# Fitting a minibinder to anaerobic dimethyl sulfoxide reductase chain B

This site on anaerobic dimethyl sulfoxide reductase chain B, from Haemophilus influenzae, mixes nonpolar side chains with charged groups and exposed backbone. A binder must cover the greasy surface without stranding polar groups away from water. Every structure and effect on binding described here is a computational prediction, not a measurement.

Target sequence: MEQYGFYFDSERCTGCKTCELACKDYKDLGTEVNFRRIYEYTGGQWNQQADGCWHQNIFAYYMSISCNHCADPACTKVCPTGAMHKNADGFVIVNEEICIGCRYCHMACPYDAPQYDAQKGHMTKCDGCYSRVKSGQKPICVDACPLRALDFAPIDELRTKYGTQASIAPLPPTDITQPNLVVKPNKYARLSGDTSGFLGNPREV

Starting binder: GKDDDPRNEQPPEVERLFQMYFGLLIVAMAMKLVAREKEDPEQRRRDLQEAIDFHEKALAEAKKYATAKRNRKIVKQFTFILKRMRRKL

Here is the predicted structure of the unmutated complex.
């Protein structure tokens, strides 16, 4: 079986949210449910130099992230009904018919990818645009990015082409769930676990 | 696959104990959800701390019975969940 994964170029991304909005529109998501989200990581400060002048080293960069269809998903292990599972094609999928809405999967996922749909009473999540991929198309978020900062392909091909980096701040360590993700770091990228910066948009993610 | 790897095997009695403590880790998640629904901020905080303490105890026991690779990975995942819970408290 060939495992697919996402590539994200944090150097190209401007945080425009086109990928996020395209996903919401395509999946007909309610206002409270987001699969792909843009995280703004920011830091730095204004510093007064000895001459009295102010200088700033403010930085910001963006991460567009959704479900990573992990090799060792925590979400499937905590699901009491088996609704959350990895299918034969390597996509992590919610069987909404047997989901009881307990939200354990959201608490277990380092990327907070499963979302609770209050109107339907069950969990929902990025499915990798499985139906599009099966018909030879890319996920809608990949096609929608105007800067071509996203790709979706067999993970081994992405790793050969772009390397194996899969986390920068604010993302968690990769050894928790083994995400099928490759990240090209922004020039200001901080390592996972960084405390010198913070989320610039906590209300939006 | 992973399930067929001999390193993912452990004695049945050890597996039963691991599964028991894994069940308690699931209870800790339920405790957290119940606590987060409390309206009183002080009661919510106390109940979240209780859930964290329960998680920590169950995790310490689960670690003792996690000799198979797949079970050690689960322990790592719940260790990360505990760290996040502590930071948010």
């Amino acid at each position: 079986m060939e495992q697919y994964g996402f590539y994200f170029d944090s150097e190209r991304c401007t945080g425009c949210k086109t990928c996020e909005l395209a996903c919401k529109d395509y999946k007909d998501l309610g206002t409270e449910v987001n699969f792909r989200r843009i995280y703004e990581y920011t830091g730095g400060q204004w510093n007064q130099q000895a001459d009295g002048c102010w200088h700033q080293n403010i930085f910001a960069y963006y991460m567009s992230i959704s479900c990573n269809h992990c090799a060792d998903p925590a979400c499937t292990k905590v699901c009491p009904t088996g609704a959350m599972h990895k299918n034969a094609d390597g996509f992590v999928i919610v069987n909404e018919e047997i989901c009881i809405g307990c939200r354990y999967c959201h608490m277990a996922c380092p990327y907070d990818a499963p979302q609770y749909d209050a109107q339907k009473g069950h969990m929902t999540k990025c499915d990798g645009c499985y139906s599009r991929v099966k018909s030879g198309q890319k996920p809608i978020c990949v096609d929608a990015c105007p800067l071509r900062a996203l790709d979706f392909a067999p993970i081994d091909e992405l790793r050969t082409k772009y390397g194996t980096q899969a986390s920068i701040a604010p993302l968690p360590p990769t050894d928790i769930t083994q995400p099928n993700l490759v990240v090209k770091p922004n020039k200001y990228a901080r390592l996972s676990g960084d405390t010198s910066g913070f989320l610039g948009n906590p209300r939006e993610v | 696959g992973k399930d067929d790897d001999p390193r993912n095997e452990q004695p049945p009695e050890v597996e039963r104990l691991f599964q028991m403590y894994f069940g308690l880790l699931i209870v800790a998640m339920a405790m957290k959800l119940v606590a987060r629904e409390k309206e009183d901020p002080e009661q919510r905080r106390r109940d979240l701390q209780e859930a964290i303490d329960f998680h920590e105890k169950a995790l310490a026991e689960a670690k003792k019975y996690a000799t198979a690779k797949r079970n050690r990975k689960i322990v790592k995942q719940f260790t990360f969940i505990l760290k996040r819970m502590r930071r948010k408290l």

The 89-residue binder lays helix 1 across target V78, Y104 and M107, while helix 3 reaches target D72, D112 and I176. Each variant is built from the current lead and compared with it. Edits always refer to binder residues.

## 1. I26→L, K32→F, F80→Y

At the start, I26 rests on target V78 and Y104, K32 on target M107, and F80 on target P110, P172 and I176. Predicted affinity increases, and this variant becomes the current lead.

All three replacements keep those partners, and binder R84 adds a hydrogen bond to the backbone of target H106. Phenylalanine may suit the nonpolar methionine better than lysine does, but no edit can be credited alone.

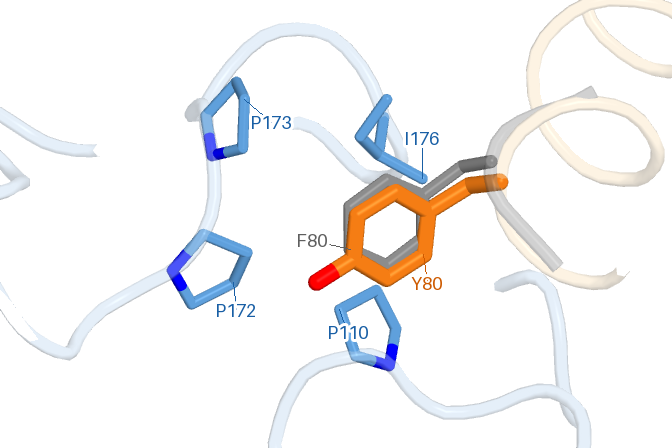
F80→Y beside target P110, P172, P173 and I176, with the old side chain gray, the new one orange and target residues blue. These views use one predicted model apiece and draw its polar contacts as dashes; the description keeps to bonds found in a majority of the models.

## 2. L25→I, K38→I, F78→Q

L25 and K38 make no lasting target contact, while F78 lies against target V78. The result is a predicted gain, and all three edits are carried forward.

Binder Q78 only grazes the valine. Binder Y80 gains target P173, while R84 loses its bonds to the backbone of target H106 and M107. These mixed changes do not readily explain the gain.

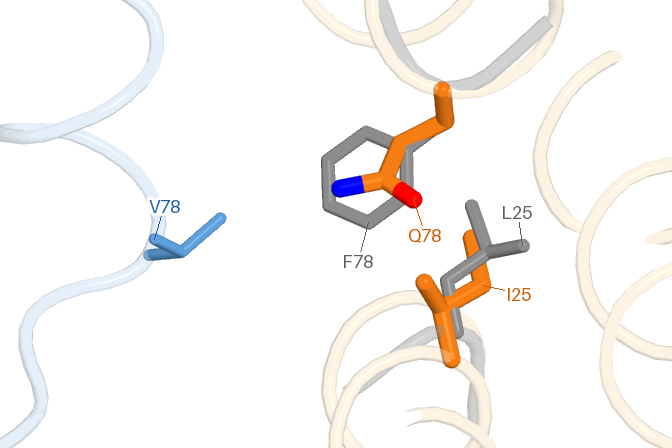
F78→Q and L25→I, shown with target V78.

## 3. K73→Q

K73, on helix 3, just brushes target D72 and K77. Predicted affinity is essentially unchanged, so the current lead stays.

Glutamine remains at the fringe of those residues and target D175, suggesting that the lysine's charge contributes little.

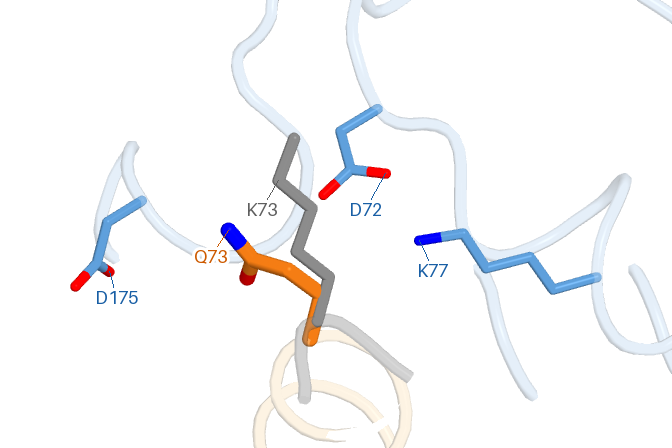
K73→Q near target D72, K77 and D175.

## 4. L26→M, I38→K, I74→D

L26 contacts target V78 and Y104, I38 sits in a loop without a steady partner, and I74 leans on target K77. The combination is expected to reduce affinity and is set aside.

Methionine keeps the leucine's contacts, and aspartate forms a salt bridge with target K77, but binder L33 loses target R103. Ordering the more flexible methionine may carry a cost, though this variant cannot separate the causes.

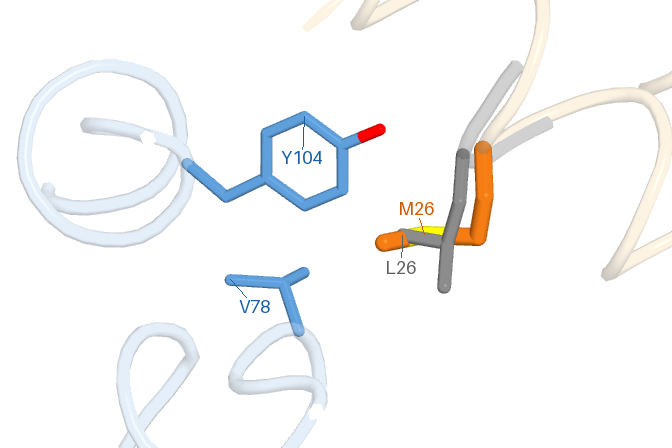
L26→M against target V78 and Y104.

## 5. L26→V, K76→R, R84→M

L26 spans target V78 and Y104, and K76 forms a salt bridge with target D175. R84 pairs with target D112, touches P110 and hydrogen-bonds to the C109 backbone. A large predicted loss follows, and the edits are dropped.

The shorter valine no longer reaches target V78, binder R76 trades the salt bridge for a backbone hydrogen bond, and M84 finds no stable partner. Losing both charge pairs along with nonpolar contact plausibly explains the result.

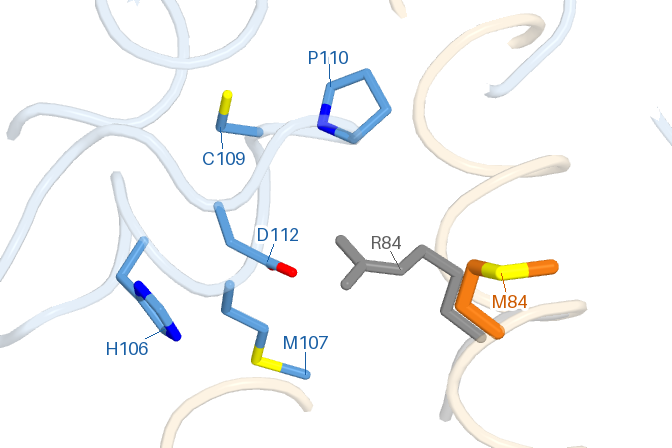
R84→M with target H106, M107, C109, P110 and D112.

## 6. I81→L

I81, on helix 3, sits against target A108. Predicted affinity increases slightly, making this the current lead.

Leucine contacts target M107 instead. Its branch lies farther from the backbone, which may fit this surface better and is generally more comfortable in a helix.

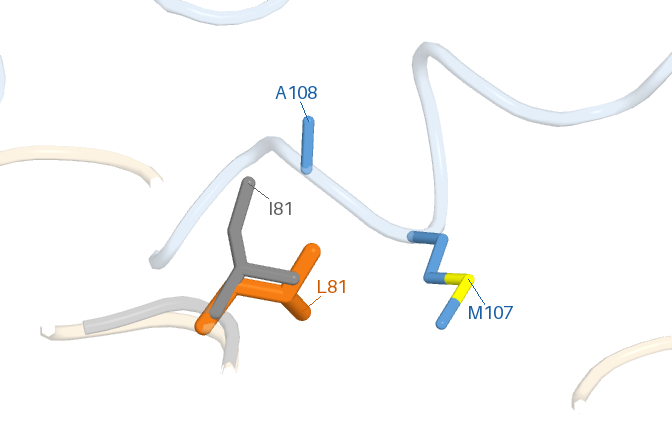
I81→L beside target M107 and A108.

## 7. A30→H

A30, on helix 1, touches target Y104. The variant is expected to bind about as well as the current lead, which is retained.

Histidine contacts the tyrosine and hydrogen-bonds to it, but binder L26 loses its hold on that same residue. The two effects may cancel.

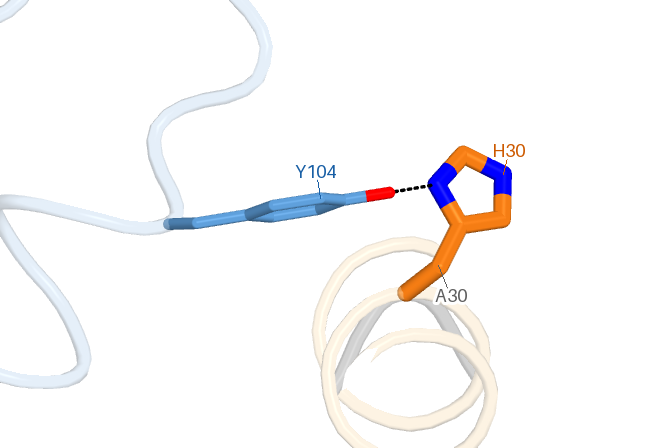
A30→H next to target Y104.

## 8. K73→Q, L81→I, R84→K

In the current lead, K73 touches target D72, L81 meets target M107, and R84 engages target C109, P110 and D112. This variant is expected to be a weaker binder and is not kept.

Glutamine adds hydrogen bonds, and isoleucine returns to target A108. Lysine keeps the salt bridge and bonds to more target backbone, but leaves P110. Binder F22 also loses target K77 and V78. Reversing the edit at 81 probably contributes, and lost packing may outweigh the extra hydrogen bonds.

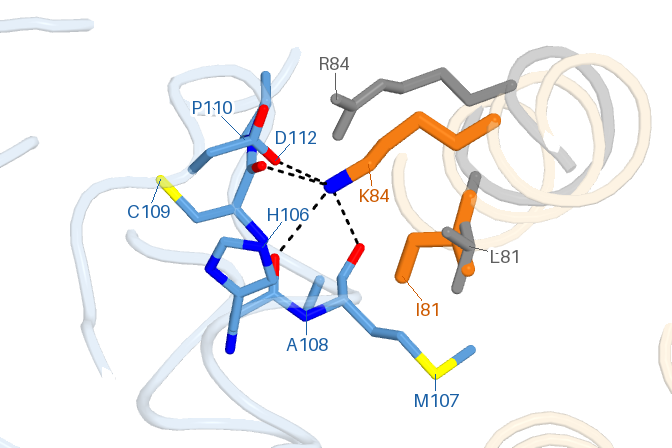
R84→K and L81→I among target H106, M107, A108, C109, P110 and D112.

## 9. M29→W, Y80→I, L81→F

M29 covers target V78, Y104 and M107. Y80 lies on target P110, P172, P173 and I176, and L81 on target M107. Predicted affinity decreases sharply, and the current lead stands.

The binder can no longer be placed reliably, so its new contacts are unknown. Larger rings at 29 and 81 might crowd the interface, while isoleucine removes an aromatic face suited to prolines.

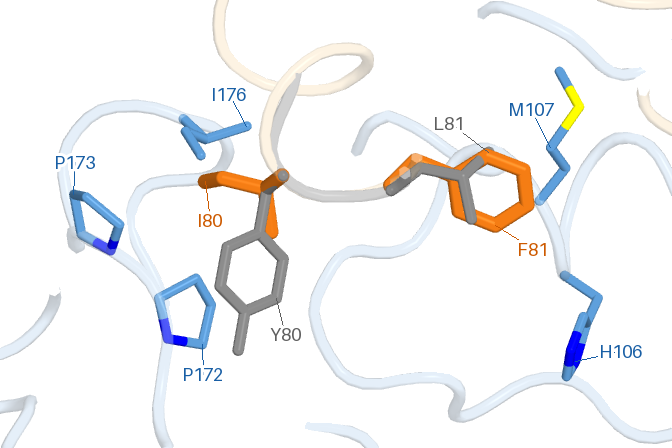
Y80→I and L81→F near target H106, M107, P172, P173 and I176, with the old binder laid onto the new pose.

## 10. D3→G, F32→W, K73→Q

Loop residue D3 has no regular target partner, F32 rests on target M107, and K73 meets target D72. There is no clear predicted change, and nothing is carried forward.

Glycine stays unengaged, tryptophan keeps the methionine contact, and glutamine hydrogen-bonds to target D72. Position 32 seems to accept a larger ring without profiting from it.

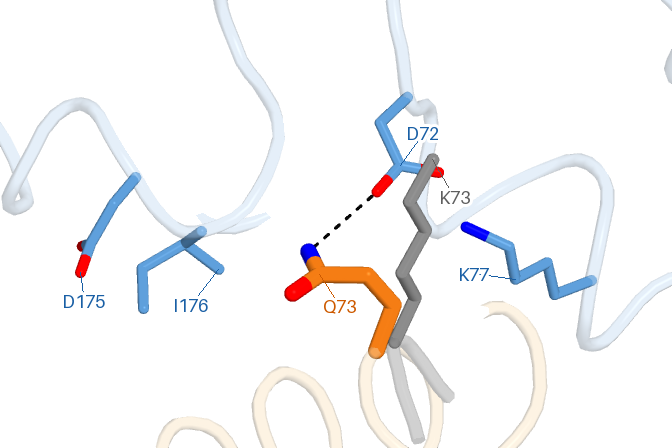
K73→Q with target D72, K77, D175 and I176.

## 11. L26→F, L33→F, Q78→V

L26 contacts target V78 and Y104, L33 lies across target R103, Y104 and M107, and Q78 skims target V78. These edits are expected to reduce affinity greatly and are discarded.

Both rings keep the leucines' partners, and F26 adds target P80, while the new valine makes no steady contact. However, binder F22 and M29 lose target V78, and binder R36 approaches the like-charged target R103. The added bulk may shift helix 1 into a poorer position.

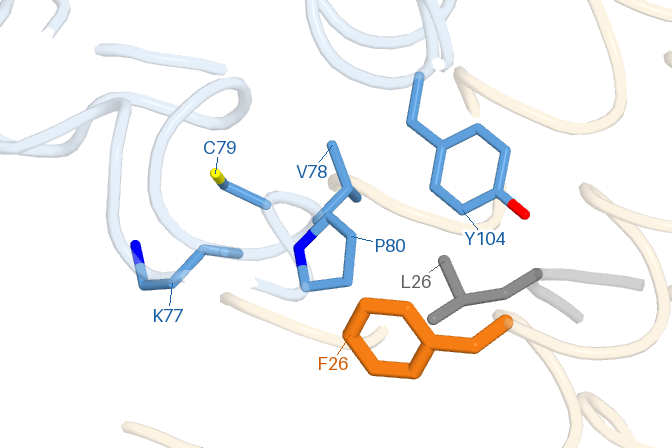
L26→F beside target K77, V78, C79, P80 and Y104.

## 12. A30→L

A30 offers only a methyl group to target Y104. With leucine, predicted affinity holds about level, so alanine stays.

Leucine touches the same tyrosine and nothing more. As with histidine, there appears to be room here but little reward for filling it.

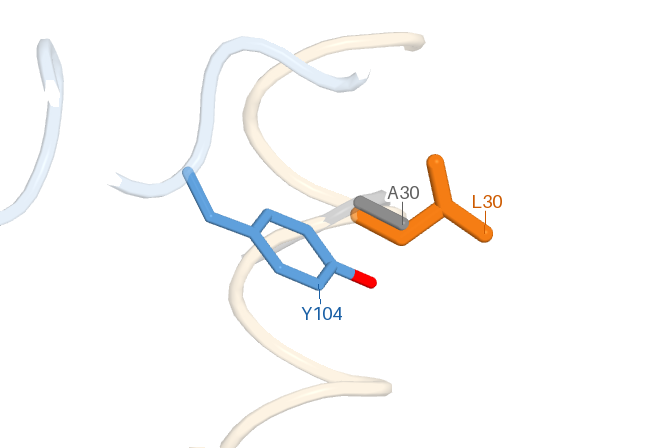
A30→L against target Y104.

## 13. I74→D

I74, on helix 3, lies along target K77. The edit is predicted to be roughly neutral and is not adopted.

Aspartate keeps that contact and adds a salt bridge. The attraction may only repay the cost of stripping water from the charges.

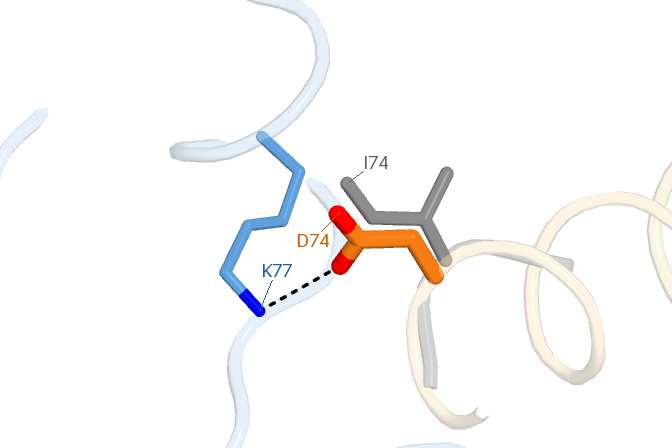
I74→D beside target K77.

## 14. Y21→H, I38→K, I74→D

Y21 and I38 lack persistent target contacts, while I74 touches target K77. Expected affinity is about the same, leaving the current lead in place.

Binder H21 and K38 remain unengaged. The salt bridge forms again, though binder R70 now sits near the like-charged target K77. Variant 4 shares the edits at 38 and 74, so L26→M becomes the likelier cause of its predicted loss, although the backgrounds differ.

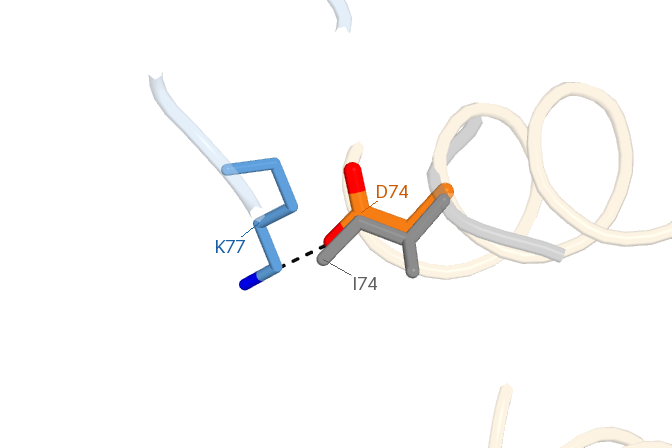
I74→D and its neighbor, target K77.

## What the predictions favor

The best design is variant 6, which carries L25→I, I26→L, K32→F, K38→I, F78→Q, F80→Y and I81→L. Its interface is modelled with confidence, and it is expected to be a far stronger binder than the start.

Final binder: GKDDDPRNEQPPEVERLFQMYFGLILVAMAMFLVAREIEDPEQRRRDLQEAIDFHEKALAEAKKYATAKRNRKIVKQQTYLLKRMRRKL

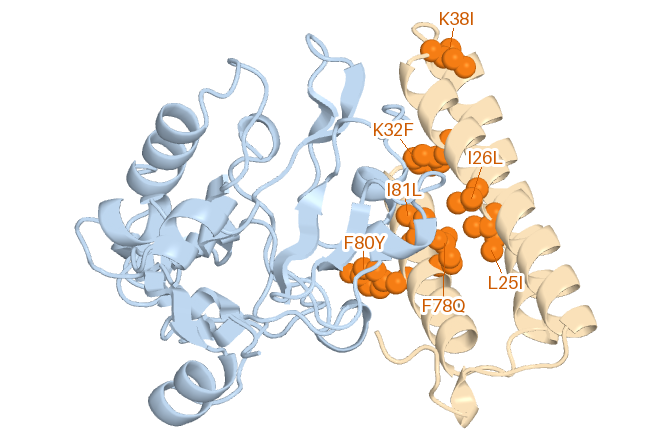
The final complex, with the target pale blue, the binder pale orange and side chains that differ from the start as orange spheres.

On binder helix 1, the predictions favor medium-sized nonpolar side chains over target V78, Y104 and M107: leucine at 26 and 33, and methionine at 29. Phenylalanines at 22 and 32 extend this patch, and alanine suffices at 30.

On binder helix 3, they favor an aromatic ring at 80 against the target's prolines and, slightly, leucine at 81. Binder Q77 hydrogen-bonds to target backbone, while binder K76 and R84 pair with target D175 and D112.

Most of these preferences are inferred from combined edits. With that caution, the predictions argue against extra bulk at binder positions 26, 29, 33 and 81, and against giving up the salt bridges at 76 and 84. Added polar bonds at 30, 73 or 74 bring no clear predicted gain.